An aspartate set among the glycines of the phosphate-binding loop is the landmark of this site on the target, thymidylate kinase from Alphaproteobacteria.

Target sequence: MAPGRFITFEGIDGSGKSTQARLLAERLPDALLTREPGGSAGAEEIRALVLNGDPGRWSAETELLLFTAARRDHLEKTIEPALAAGRTVICDRFADSTRVYQGATRGDLRATVDKLHALTIGREPDLTFIIDMDPETALARGVARPGAERRFEDFGLALQETVRHGFLSLARQFSERCIVIDGDRPAEAVAAEIAARLELAD

The starting design is an 80-residue, three-helix minibinder: DDEYEDHAGLSDEEAAAKRKEAMRKNGKVYARKEEITAIPETDQAALAAAKREMWRSLKRSAFSIFQQRLLYRETMKLVQ

Structure prediction before any mutation:
Amino acid sequence: MAPGRFITFEGIDGSGKSTQARLLAERLPDALLTREPGGSAGAEEIRALVLNGDPGRWSAETELLLFTAARRDHLEKTIEPALAAGRTVICDRFADSTRVYQGATRGDLRATVDKLHALTIGREPDLTFIIDMDPETALARGVARPGAERRFEDFGLALQETVRHGFLSLARQFSERCIVIDGDRPAEAVAAEIAARLELAD
Amino acid sequence: DDEYEDHAGLSDEEAAAKRKEAMRKNGKVYARKEEITAIPETDQAALAAAKREMWRSLKRSAFSIFQQRLLYRETMKLVQ
């Protein structure tokens, strides 16, 4: 039996990536839809460790290890068994999220991310859809706002732009498996392009 | 996960309303960020309380866990 395909969805918050992952899974009769961090009992427990308690309890390095451990458990308990059974796996975020978010602000952890991935994960997606969207559009700031509120949002917009460019840079680095999809369209039009890129008959 | 990305099965008006609510929740995070950066480094009790409030706002936001952690870390650089 040929193994299933491992397909991932990536992008900034508000890009529509989670919606597109769900829509694709609905088109594929035996697909497994999953997401990170999480997707296995152990991965959900580890996700809770990142979220619970004092927000400063984990260093950036420890947080990276926790996300990677969650991914390891998700991979061995959920993703790999489904792929071995011939099922397509559609995963909402995977290692590319860690590459971007852990490297987006300092860059000094990216080398560590890559080494941990090689040692403990090893698997890359067969195909990754980067759902791209301008952060201002994703934020939906269409109503005029007082200047003070706009100043607050500018900090978040700058970080989202850094993350967006991180994903676009990864798409160029891993051009053999990454397809950039314009997310600033109706969900049905985005889904139609994704289906066309996968050569799905309608 | 990312609450304002879930638009399947919604009218354009319903989707816009969900995005507006997500933006309101996210806006509270940015207001907390401004509050914390105004506290003197010497007032450790006030800083600790403000850090807890910011994290509570982040967890209630529409942001993904990855964005929540990024925003928290980048804000902490401003107060260190």

All structures and outcomes here are computed predictions, untested by experiment. Each round alters the parent sequence, meaning the best design so far.

## Round 1: Glu5 and Ala8

With leucine in place of Glu5 and valine in place of Ala8, the binder scores far below the parent sequence. Glu5 hydrogen-bonds to target Ser18, while Ala8 only grazes the target. The variant cannot be placed reliably, and neither swap can be singled out.

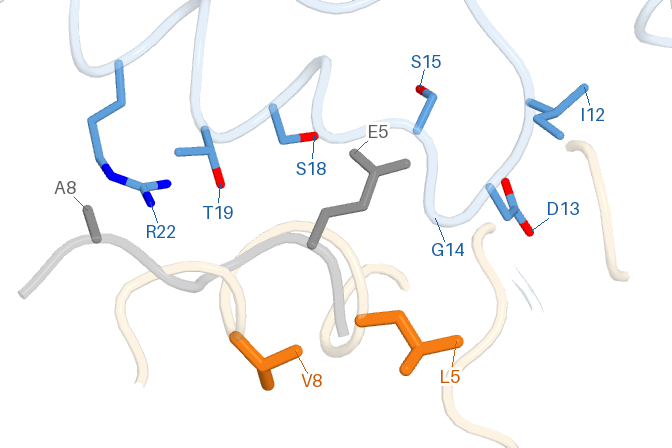
Leucine in place of Glu5 and valine in place of Ala8, overlaid on the parent pose near target Ser18 and Thr19, with old side chains gray, new ones orange and target residues blue. Here and below, any dashes link polar atoms that lie close in one sampled model; only those that persist from model to model count as bonds in the text.

## Round 2: Met54 and Gln67

Phenylalanine in place of both Met54 and Gln67 is predicted to boost binding, and both swaps are kept. Position 54 has no stable target contact before or after. Gln67 rests against target Gln160 alone, whereas the new ring also reaches Tyr101, Gly156 and Leu159. Filling this largely nonpolar pocket plausibly helps, although neither swap is tested separately.

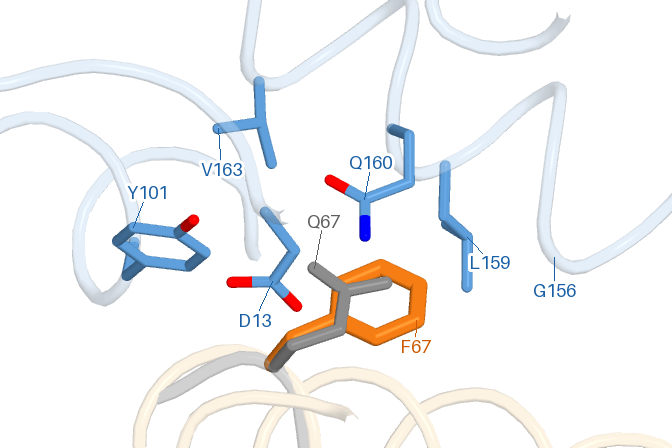
Phenylalanine in place of Gln67, among target Tyr101, Gly156, Leu159 and Gln160.

## Round 3: Phe66

Glycine in place of Phe66 gives a poorer predicted binder. The ring nestles among target Pro37, Phe67, Arg93, Ser97 and Tyr101, while glycine merely brushes Tyr101. The emptied pocket probably explains the loss, and Phe66 stays.

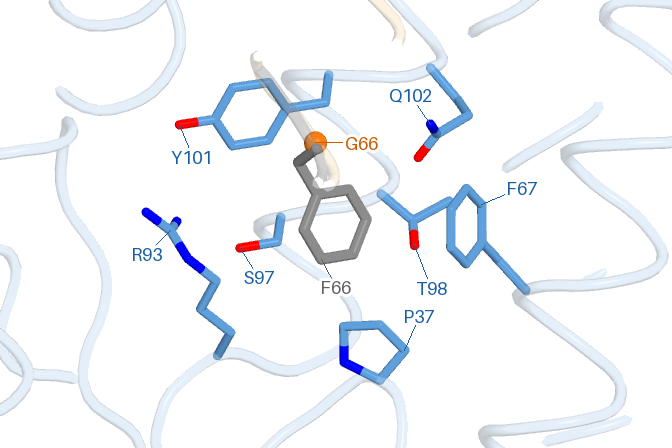
Glycine in place of Phe66, with target Pro37, Phe67, Arg93 and Tyr101.

## Round 4: Tyr72

Phenylalanine in place of Tyr72 scores about level with the parent sequence and is not kept. Either ring lies against target Pro55, suggesting that the hydroxyl adds little.

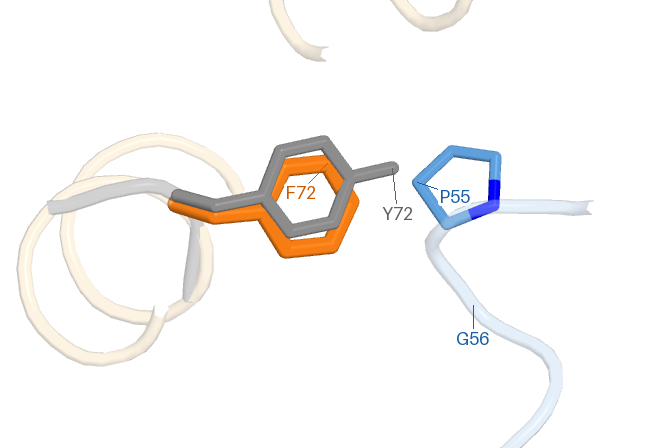
Phenylalanine in place of Tyr72, beside target Pro55 and Gly56.

## Round 5: Glu34 and Leu71

Aspartate in place of Glu34, with glutamate in place of Leu71, is predicted to diminish binding sharply. In the parent sequence, Glu34 touches target Phe152 and Leu71 touches target Phe155. The variant has no dependable pose. A charge against an aromatic surface could be costly, but the shortened side chain at 34 may contribute.

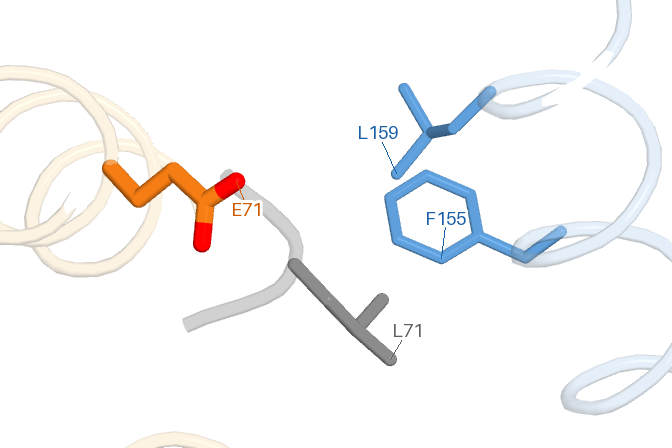
Glutamate in place of Leu71, overlaid on the parent pose near target Phe155 and Leu159.

## Round 6: Glu5 and Lys59

Arginine in place of Glu5 and glutamine in place of Lys59 leave predicted binding essentially unchanged, so neither is kept. Glu5 hydrogen-bonds along target Gly14 to Thr19 and forms a salt bridge with Lys17. Arginine trades these for packing against that loop and target Met133. Glutamine preserves the hydrogen bond from position 59 to the backbone of target Leu51. The polar network around Glu5 therefore looks replaceable.

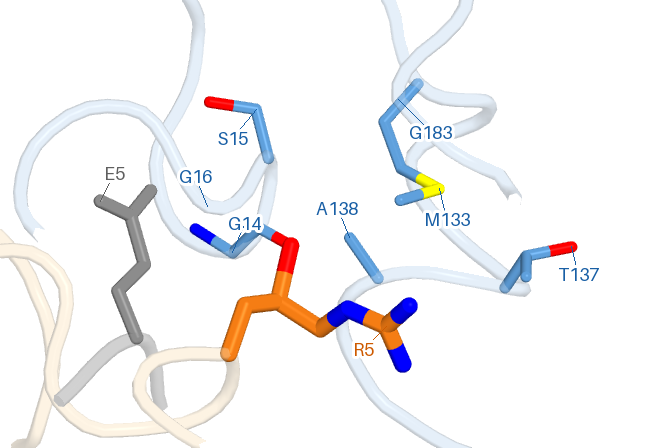
Arginine in place of Glu5, near target Gly14, Ser15, Gly16 and Met133.

## Round 7: Lys33

With methionine in place of Lys33, the design is expected to be a much stronger binder and becomes the parent sequence. Both side chains contact target Phe152 and Phe155. Methionine likely suits these rings because it offers similar reach without a charge that needs water around it.

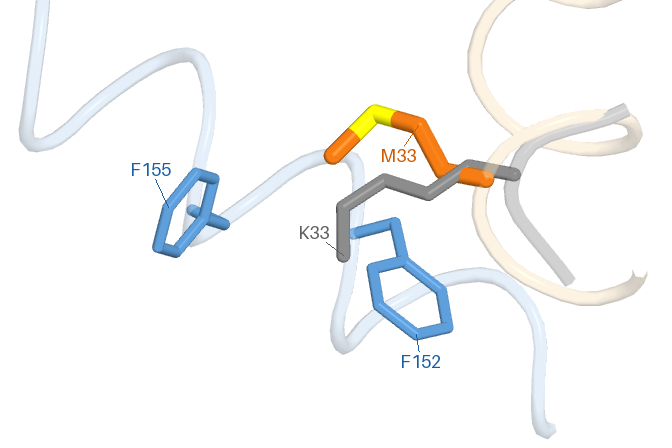
Methionine in place of Lys33, beside target Phe152 and Phe155.

## Round 8: Ser64

Glycine in place of Ser64 makes a far poorer predicted binder. Serine hydrogen-bonds to target Asp13, the landmark aspartate, through both backbone and side chain. The variant yields no trustworthy pose, perhaps because glycine loosens the loop leading into the third helix.

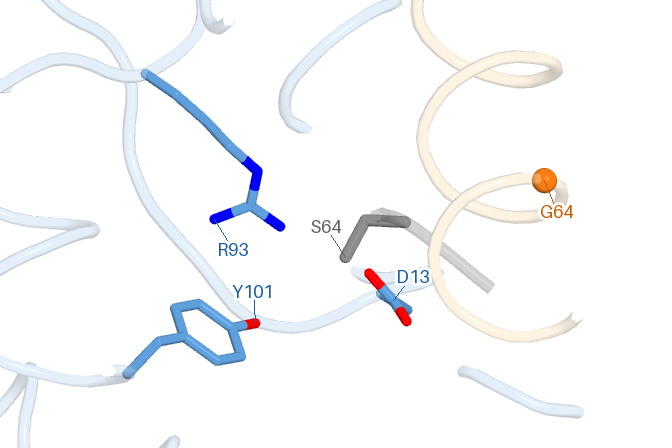
Glycine in place of Ser64, overlaid on the parent pose near target Asp13, Arg93 and Tyr101.

## Round 9: Ala15

Lysine in place of Ala15 makes no appreciable difference to predicted binding and is dropped. Neither residue at this first-helix position holds a lasting contact with the target.

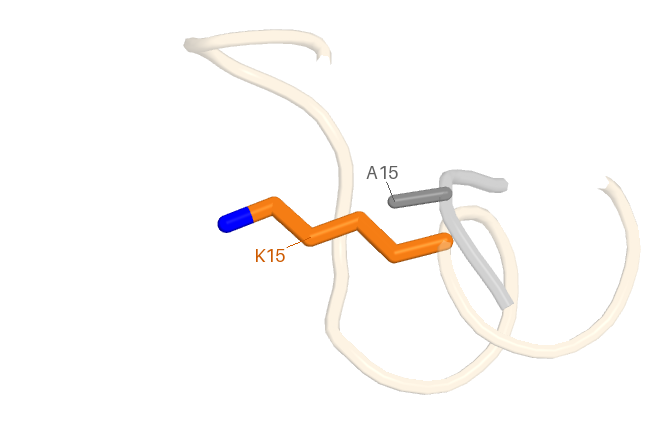
Lysine in place of Ala15, with no target residue near enough to draw.

## Round 10: Thr42

The variant with isoleucine in place of Thr42 is predicted to bind better and is carried forward. This loop position has no consistent target contact either way, so direct contacts do not explain the gain. The pose does shift: binder Tyr4 moves from target Gly14 to Leu51, and binder Asp6 gains a salt bridge with target Arg35.

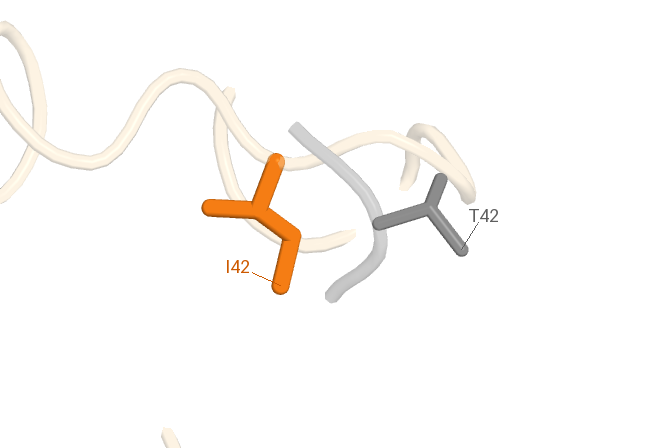
Isoleucine in place of Thr42, with the old binder overlaid on the new pose and no target residue near enough to draw.

## Round 11: Tyr4

Aspartate in place of Tyr4 scores on a par with the parent sequence, which stands. Tyrosine leans on target Ala48 and Leu51, whereas aspartate only skims Arg47. That newly acquired packing seems dispensable.

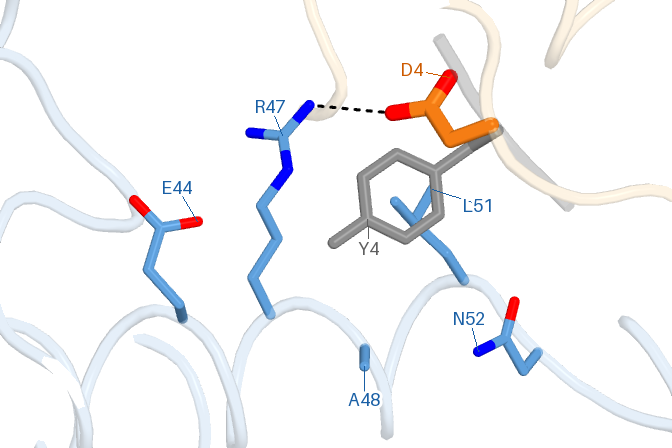
Aspartate in place of Tyr4, near target Arg47, Ala48 and Leu51.

## Round 12: Glu3 and Glu74

Glutamine in place of Glu3 and valine in place of Glu74 together score far below the parent sequence. Position 3 engages the target in neither design. Glu74 spans target Phe155 and Leu159, but valine reaches only Phe155. Its shorter reach and weaker preference for helices may be responsible, though the swaps are not separated.

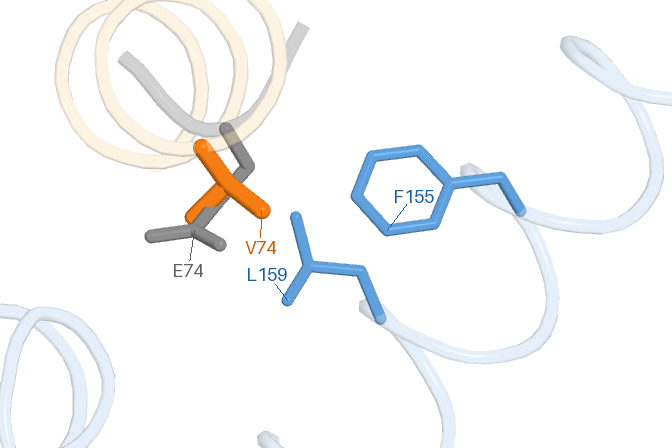
Valine in place of Glu74, beside target Phe155 and Leu159.

## Round 13: Glu3 and Leu71

With leucine in place of Glu3 and arginine in place of Leu71, a much weaker binder is expected. Glu3 has no regular target partner, while Leu71 sits against target Phe152 and Phe155. The variant's placement is uncertain. Together with round 5, this suggests that position 71 tolerates neither charge, although both rounds include a second swap.

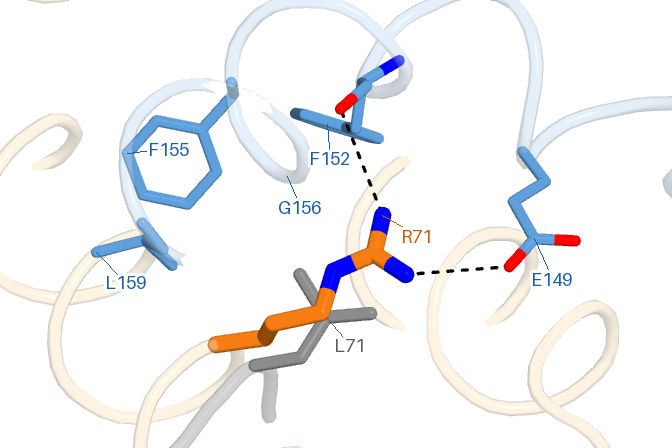
Arginine in place of Leu71, overlaid on the parent pose near target Phe152, Phe155 and Leu159.

## Round 14: Glu34 and Ile65

Leucine in place of Glu34 and proline in place of Ile65 leave predicted binding about where it is, and neither is adopted. Leucine gives up a salt bridge with target Arg151. Proline retains contact with target Pro37, Leu51 and Phe67, exchanging Val50 for Arg47, and probably fits because it sits at the start of a helix. Binder Ser64 also loses its side-chain hydrogen bond to target Asp13, so that bond alone is unlikely to explain round 8.

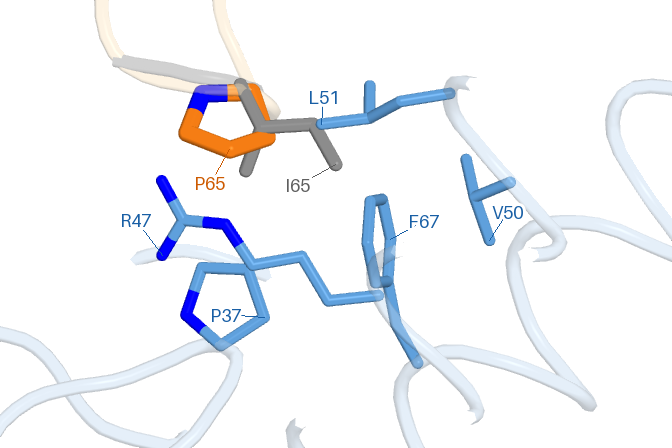
Proline in place of Ile65, among target Pro37, Arg47, Val50, Leu51 and Phe67.

## Round 15: Phe66 and Arg73

A design with asparagine in place of Phe66 and valine in place of Arg73 is predicted to bind far worse, and no reliable pose emerges. The first swap removes the pocket-filling ring. The second removes a side chain that forms a salt bridge with target Glu63 and hydrogen-bonds to the backbone of Trp58 and Ser59. Both losses may matter, but only Phe66 has been changed on its own.

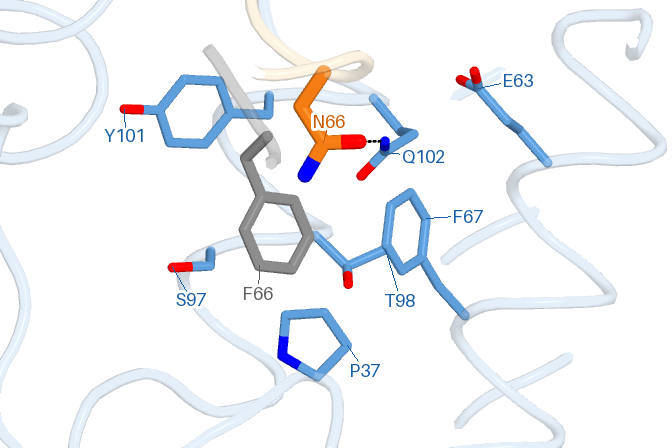
Asparagine in place of Phe66, overlaid on the parent pose near target Pro37, Phe67, Ser97 and Tyr101.

## What this target wants

The best design comes from round 10 and scores far above the start, with a confidently modelled interface. It carries methionine in place of Lys33, isoleucine in place of Thr42, and phenylalanine in place of both Met54 and Gln67.

Final sequence: DDEYEDHAGLSDEEAAAKRKEAMRKNGKVYARMEEITAIPEIDQAALAAAKREFWRSLKRSAFSIFFQRLLYRETMKLVQ

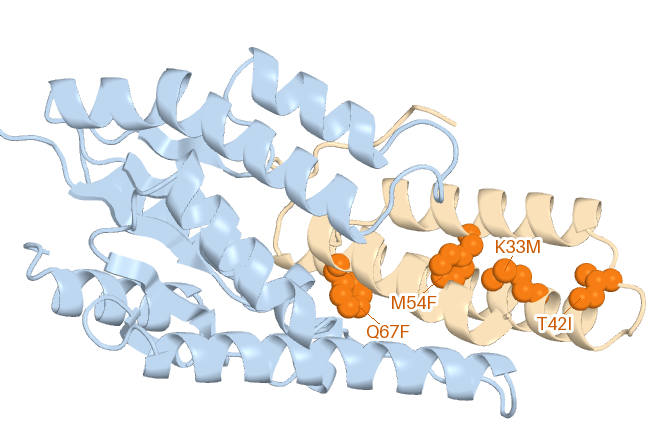
The final complex, with the target pale blue, the binder pale orange and side chains that differ from the start as orange spheres.

The predictions favor a nonpolar core on the binder's third helix. An aromatic ring at 66 fills the pocket between target Pro37 and Tyr101, and another at 67, introduced in a paired swap, reaches Tyr101 and Leu159. Isoleucine or proline appears acceptable at 65.

Around target Phe152 and Phe155, they favor uncharged, hydrophobic side chains. Binder Leu71 meets both rings, and Phe54 reaches Phe152 in the final pose. Methionine is preferred to lysine at 33, although its direct contacts do not persist in that pose. Isoleucine at 42 helps for reasons that remain unclear.

Polar contacts border this core: binder Ser64 meets target Asp13, and binder Arg69 and Arg73 pair with target Glu63. The predictions argue against glycine at 64 or 66 and, less certainly because the swaps are paired, against a charge at 71, asparagine at 66, valine at 73 or 74, and leucine at 5 combined with valine at 8.